Side-chain replacements in a minibinder against Cas2

The target was the CRISPR-associated endoribonuclease Cas2: MILVAYDIANDKVRTRFSKFLAKFGHRLQYSVFQIKHSEKILNNITTEIEHRYRKEFCGADSVMIFRIPEHAETKTIKFGYAKDMDSDILFL

The starting design was a 93-residue helical minibinder: DAAEARREVRNSRKVMREFARLDASGADDEQLLQMISILGLIYAPISAAAEEHPAVRAELEEFLAEIEAFRRRLERKLRRQMRRRRRRGGRSR

Computed backbone of the complex, before any changes:
């Protein structure tokens, strides 16, 4: 599953961006789209963001592309020797 | 309207199920941060809809509470994982 999540302040820019995303997937809710799982489509979207939409964004605008793997086996190897110990919270 | 708000909640539950699956399979720090961020983006429009539509307010507020509970769980997990990485990265041999 690939999600594109955005926070775009300008209504006209946001509407154009959502219409662009609709070419490659469907809206799940106001600011979140699910797009087709294709590297070609993903490259097209990132290219359009960098070359077209980035110029129209304000400083607080954001676009996040989140790739959710369909299988999860690659995660477990990273933690084979680390132990969890109580310590300070980094999100103070 | 109320029907659209319920549809958005249904779609958001699908996203939360995928996030729960990824979390259970061992999400890394970046994936946890991304999930936490997206849950915030989901929260704001539903919160606004709850204020604008009294007929569904209770239903939407219940879902908003579910989002916050899940986000807090992911934040606790992220803090634990970052604590482990900090100990590994800062540990002298």
């Amino acid at each position: 599953m690939i999600l594109v999540a955005y926070d775009i302040a300008n209504d006209k820019v946001r509407t154009r961006f959502s219409k662009f995303l609709a070419k490659f997937g469907h809206r799940l809710q106001y600011s979140v789209f699910q797009i087709k799982h294709s590297e070609k489509i993903l490259n097209n979207i990132t290219t359009e963001i960098e070359h077209r939409y980035r110029k129209e964004f304000c400083g607080a605008d954001s676009v996040m592309i989140f790739r959710i793997p369909e299988h999860a086996e690659t995660k477990t190897i990273k933690f084979g020797y680390a132990k969890d110990m109580d310590s300070d919270i980094l999100f103070l | 309207d109320a029907a659209e708000a319920r549809r958005e909640v249904r779609n958001s539950r699908k996203v939360m199920r995928e996030f729960a699956r990824l979390d259970a399979s061992g999400a890394d720090d970046e994936q946890l941060l991304q999930m936490i961020s997206i849950l915030g983006l989901i929260y704001a429009p539903i919160s606004a809809a709850a204020e604008e539509h009294p007929a569904v307010r209770a239903e939407l507020e219940e879902f908003l509470a579910e989002i916050e509970a899940f986000r807090r769980r992911l934040e606790r997990k992220l803090r634990r994982q970052m604590r482990r990485r900090r100990r590994r990265g800062g540990r002298s041999r």

The site centred on the target's strands, with hydrophobic L3, A5, M64, F66 and I68, and extended to M1 and the stretch from L28 to S31. The binder met it mainly with its first two helices. No binder here was made or tested, and all structures and outcomes are computed. Each candidate was built from the best design so far, called the reference, and compared with it.

The first candidate combined K14->F, Q34->M and P45->D. Binder K14 had hydrogen-bonded to target Q34, the binder's own Q34 had rested on target M64 and F66, and P45 on Y30. Predicted binding was improved, and this became the reference. In a shifted pose, F14 met target M1, M34 added I89 to its predecessor's contacts, and D45 hydrogen-bonded to Q29 and S31. Greasier side chains on the strands and an acceptor at the loop plausibly both helped, but their effects were not separated.

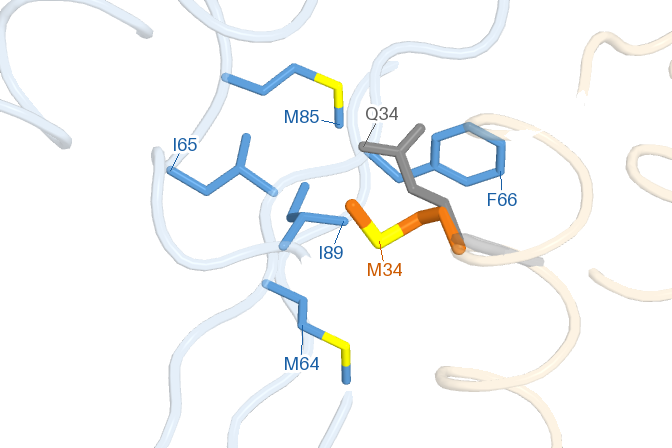
Q34->M near target M64, F66 and I89, with the old binder overlaid on the new pose, the old side chain gray, the new one orange and target residues blue. Only one of the repeated predictions is pictured each time, with dashes for its possible hydrogen bonds; a bond that most other predictions lack is treated as absent in the text.

Next, I38->F replaced a second-helix residue lying on target A5 and F66. It came out behind in the prediction. The ring additionally reached target L3, V4 and M64, but binder L41 lost target A5 and D7, and binder D45 lost Y30. The extra bulk may have unseated its neighbours.

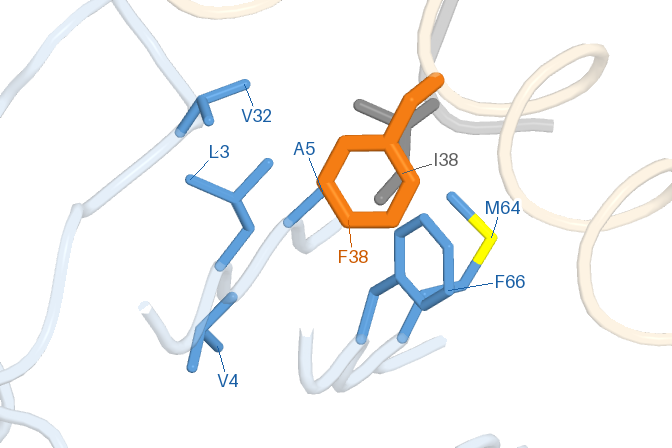
I38->F among target L3, V4, A5, M64 and F66.

I38->V shortened the same isoleucine over target A5 and F66. This was expected to reduce affinity, so I38 stayed. The pose moved and valine only grazed A5, suggesting it was too small to fill the space.

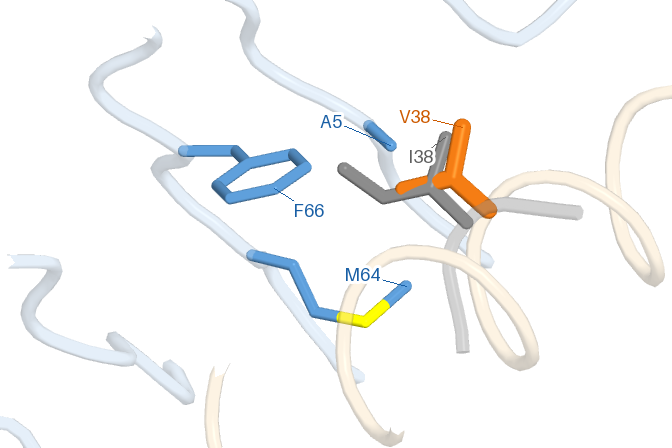
I38->V beside target A5, M64 and F66.

Another candidate carried E18->K, R21->S, E30->Q and I38->A. Binder E18 had touched target M1, R21 had hydrogen-bonded to the backbone of P69 and E70, E30 had no regular partner, and I38 covered A5 and F66. The set was predicted to weaken binding. The binder docked differently, with K18 on target V32, S21 on Q29, Q30 brushing I77 and A38 on F66. Losing central bulk and the arginine's bonds may have released the earlier arrangement.

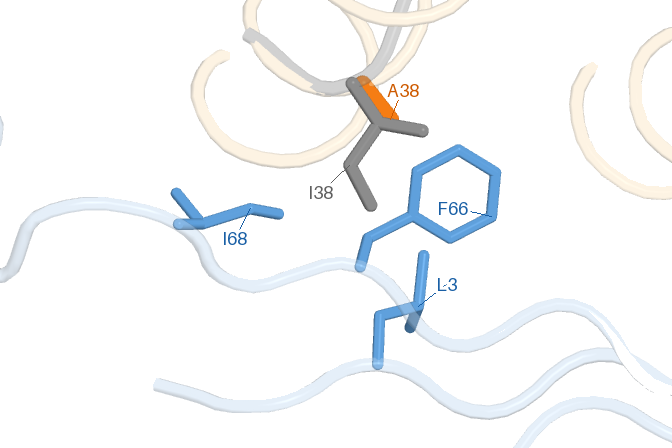
I38->A with target L3, F66 and I68, the old binder overlaid on the new pose.

L33->A trimmed a second-helix leucine that touched target L92. Predicted binding was essentially unchanged, and the reference was kept. The pose shifted and alanine found no lasting partner, so that contact seemed dispensable.

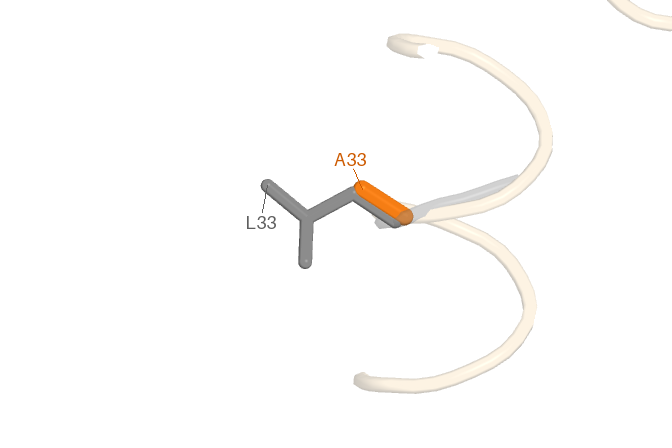
L33->A with the old binder overlaid on the new pose and no target residue near enough to draw.

S37->G removed a small side chain set against target M64. The candidate fell far behind in the prediction, and no reliable complex was modelled. Glycine both gives up that contact and tends to destabilize helices, and either could have mattered.

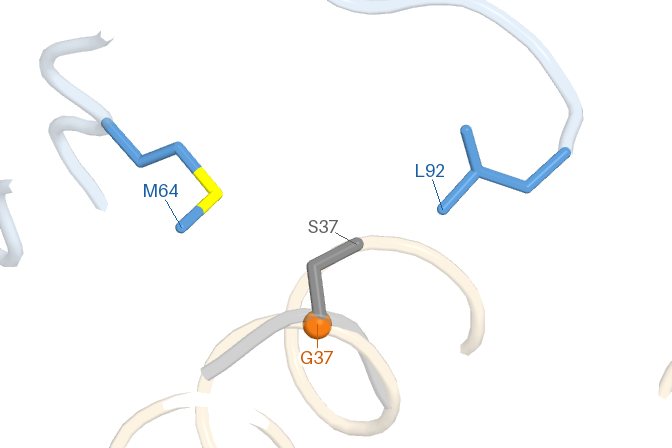
S37->G near target M64 and L92, overlaid on the reference pose.

F14->K, S25->A, L33->A and I42->L came together. The old residues had met target M1, A72 and L92, respectively, with I42 just brushing Q29 and V32. Predicted binding was reduced. K14 still reached M1 and L42 lay on Q29, but both alanines lacked steady contacts, and binder L41 lost target D7 and M64. Since L33->A alone had been neutral, the cost probably involved the other replacements.

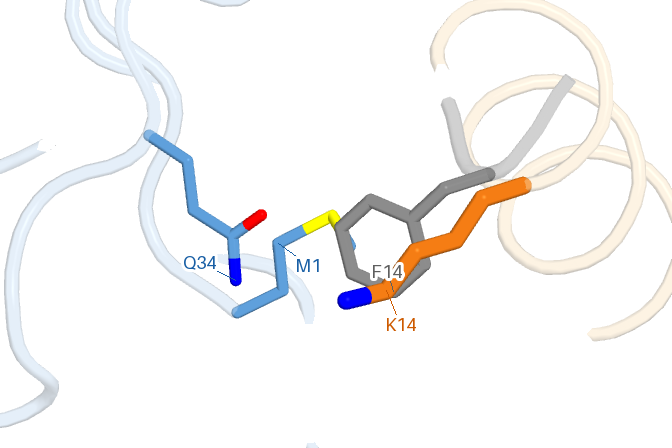
F14->K beside target M1 and Q34.

F14->Y added a hydroxyl to the ring resting on target M1. The prediction was about level, leaving F14 in place. Tyrosine kept the M1 contact in a shifted pose, and its hydroxyl apparently added little.

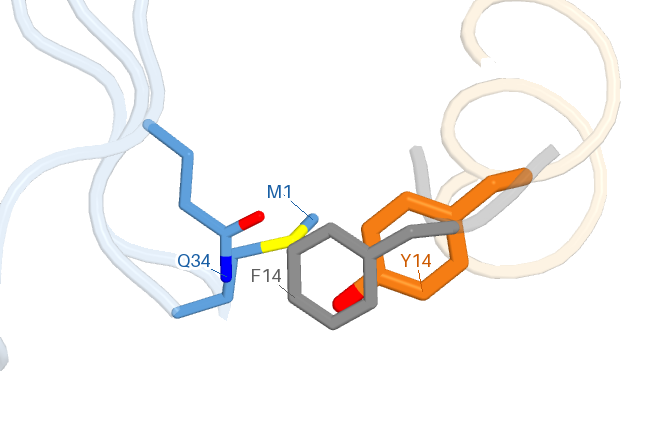
F14->Y beside target M1 and Q34.

The next candidate joined N11->G, S12->T, I38->F and L41->I. Binder N11 had lain on target L28 and hydrogen-bonded to its backbone, S12 had skimmed Q29, I38 sat on A5 and F66, and L41 spanned A5, Y6, D7 and M64. This combination was expected to enhance affinity and became the reference. The pose shifted, with F38 spreading across target L3, V4, A5, M64 and F66 while I41 held A5 and M64. G11 and T12 made only glancing contacts, but binder E8 gained target Y30 and binder F14 gained L28. Because I38->F alone had come out behind, its value evidently depended on context. Isoleucine at 41 may have accommodated the ring, or the first-helix changes may have let the binder settle differently.

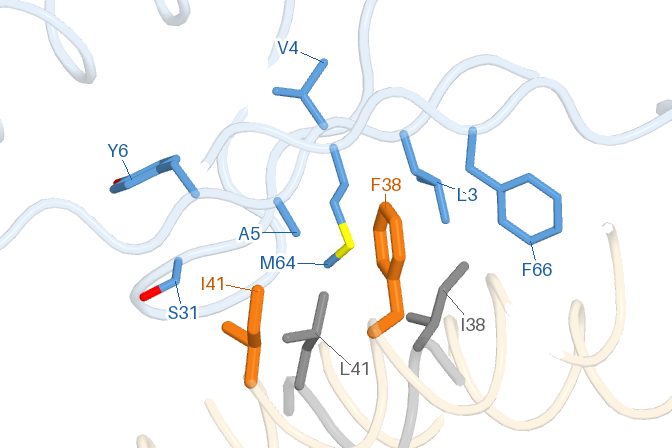
I38->F and L41->I with target L3, V4, A5, Y6, M64 and F66.

E18->Y, D28->E and F38->Q followed. Binder E18 had touched target M1, loop residue D28 had no consistent partner, and F38 covered the central strands. Predicted binding was greatly reduced, with no trustworthy pose to inspect. Placing a polar amide on that hydrophobic patch was a likely contributor.

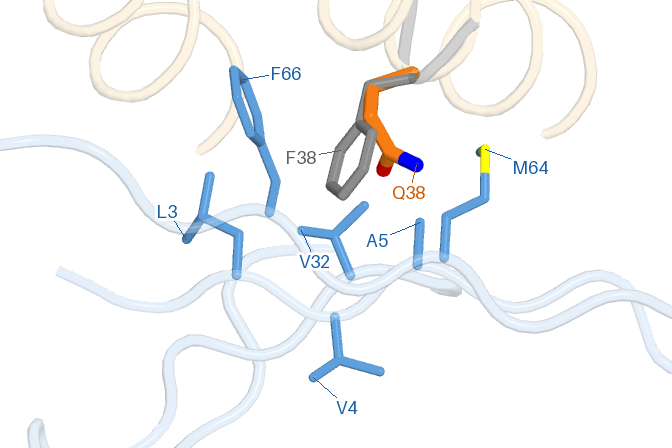
F38->Q among target L3, A5, M64 and F66, overlaid on the reference pose.

In F14->I, E18->L and D45->F, the first two replaced residues had shared target M1, with F14 also on L28, while D45 had hydrogen-bonded to Q29 and S31. The candidate came out far behind in the prediction, its placement uncertain. Phenylalanine cannot make the aspartate's hydrogen bonds, which may explain part of the loss.

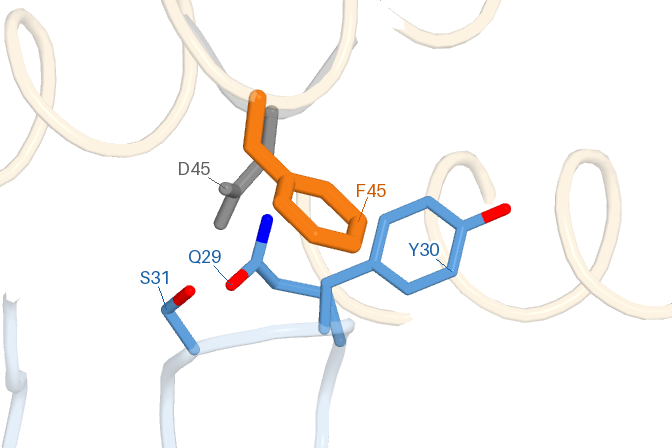
D45->F beside target Q29, Y30 and S31, overlaid on the reference pose.

V15->A, Q31->W, F38->Y and I41->L altered both interface helices. Binder V15 had touched target L28, Q31 had touched F66, and F38 and I41 had shared A5 and M64. A large drop in affinity was predicted, and the model settled on no dependable pose. A buried hydroxyl at 38, or leucine again beside an aromatic ring, might have been responsible.

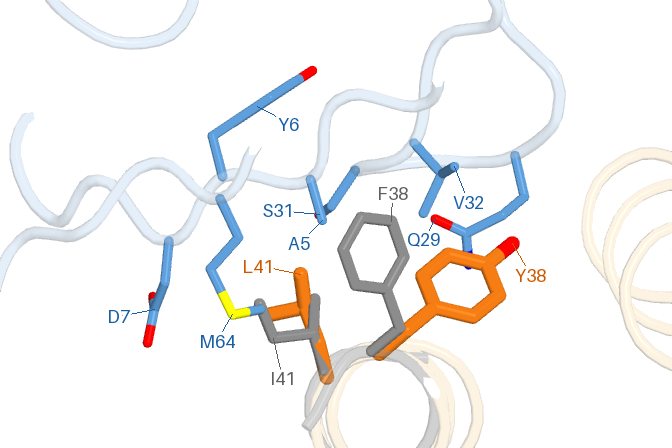
F38->Y and I41->L near target A5, Y6, D7, V32 and M64, overlaid on the reference pose.

G11->F, G26->F and F38->W each enlarged a side chain. Binder G11 had grazed target L28, G26 sat in a loop without steady contact, and F38 lay over the strands around A5. These were predicted to weaken binding sharply, and no credible complex emerged. Crowding at 11 or 38 was plausible, as was strain from losing a loop glycine.

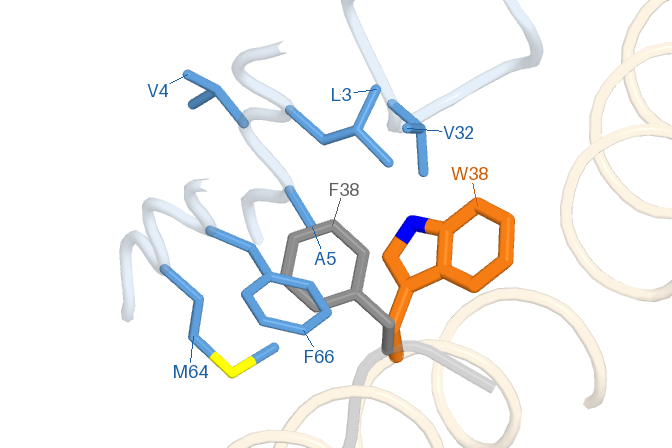
F38->W among target L3, A5, M64 and F66, overlaid on the reference pose.

Then came F14->Y, R21->Q, L22->E and A27->Q. Binder F14 had met target M1 and L28, R21 had brushed E70, L22 had rested on F66 and I68, and A27 had no regular contact. Predicted binding was much reduced, and the pose was unresolved. Tyrosine had been tolerated in an earlier reference, so suspicion fell more on the charge introduced at 22, against hydrophobic partners.

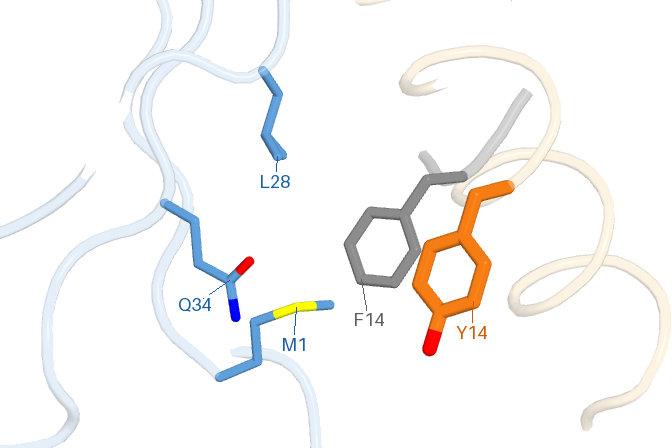
F14->Y near target M1, L28 and Q34, overlaid on the reference pose.

R21->V, M34->I and M35->V replaced the arginine near target E70 and two methionines on F66, of which M34 also touched M64. The prediction put this candidate well behind, without a reliable docking. Shorter, beta-branched side chains may have lacked methionine's reach and suited the helices less well.

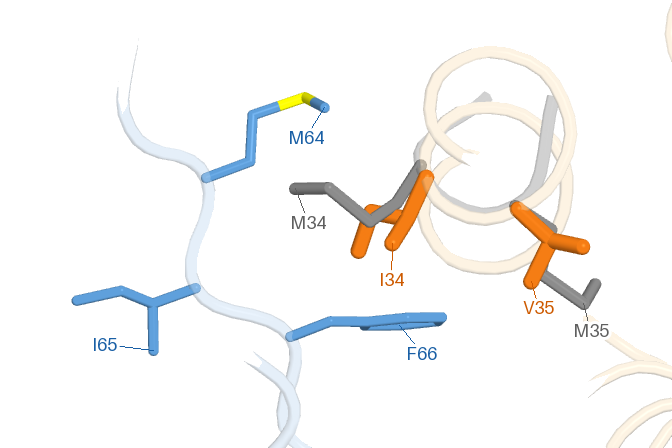
M34->I and M35->V by target M64, I65 and F66, overlaid on the reference pose.

E8->D, F14->V, I42->E and D45->L were tried together. Binder E8 had touched target Q29 and Y30 and bonded to the Y30 backbone, F14 lay on M1 and L28, I42 on V32, and D45 bonded to Q29 and S31. The set was expected to reduce affinity severely and gave no convincing pose. Putting a charge against valine and a hydrocarbon against hydrogen-bond donors probably mismatched both spots.

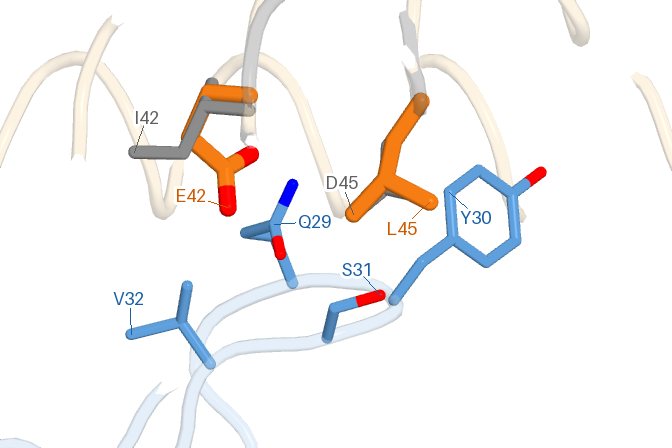
I42->E and D45->L near target Q29, Y30, S31 and V32, overlaid on the reference pose.

E8->S alone shortened the first-helix glutamate that lay on target Q29 and Y30 and bonded to the Y30 backbone. It was predicted to strengthen binding and became the reference. Serine touched both residues without that bond, and binder V15 gained target L3. A smaller, uncharged side chain may have let the helix seat better, though the contacts explained little.

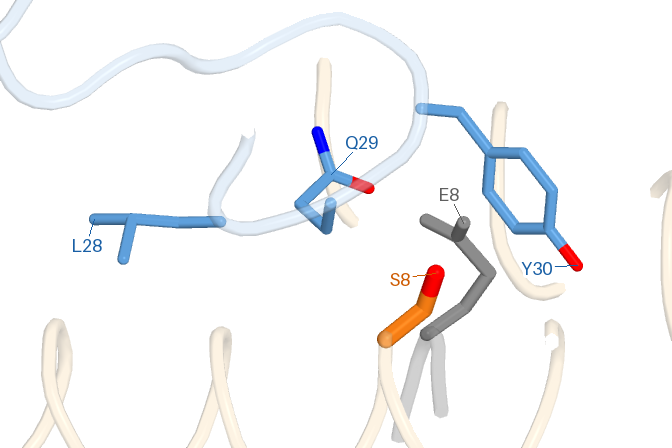
E8->S beside target L28, Q29 and Y30.

A further candidate combined F14->L, V15->Y, F19->I and D45->N. Binder F14 had covered target M1 and L28, V15 touched L3, F19 spanned L3, F66 and I68, and D45 bonded to Q29 and S31. It came out far behind in the prediction, with no reliable placement. Losing two rings, enlarging 15 or neutralizing the aspartate could each have contributed.

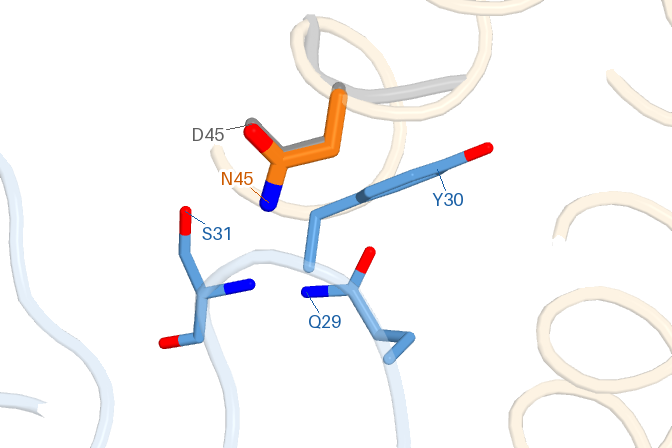
D45->N beside target Q29, Y30 and S31, overlaid on the reference pose.

The best design overall carried E8->S, N11->G, S12->T, K14->F, Q34->M, I38->F, L41->I and P45->D. It stood far ahead of the start in predicted binding, with a confidently modelled interface.

Its sequence was: DAAEARRSVRGTRFVMREFARLDASGADDEQLLMMISFLGIIYADISAAAEEHPAVRAELEEFLAEIEAFRRRLERKLRRQMRRRRRRGGRSR

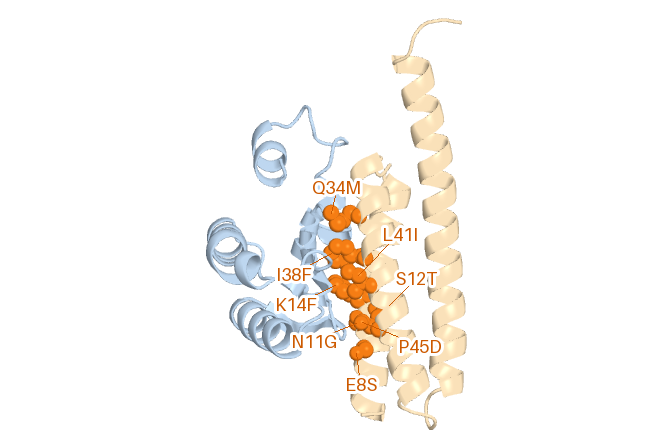
The final complex, with the target pale blue, the binder pale orange and side chains that differ from the start as orange spheres.

For this target, the predictions favored hydrophobic cover of the strands around L3, A5, M64 and F66. Binder F38 supplied its centre, though it was favored only in the combination that included I41. Around it lay F19, L22, M34 and M35, with I42 on target V32 and an aromatic residue at 14 against target M1. At the target's Q29 to S31 loop, the favored design placed a hydrogen-bonding aspartate at 45 and a small serine at 8. Binder position 33 tolerated trimming, whereas S37 was best retained.

The predictions argued against glycine at 37 and against shrinking 38. They also disfavored candidates with glutamine, tyrosine or tryptophan at 38, charges at 22 or 42, or no aspartate at 45, although these warnings came from combined replacements and were less certain for any single position.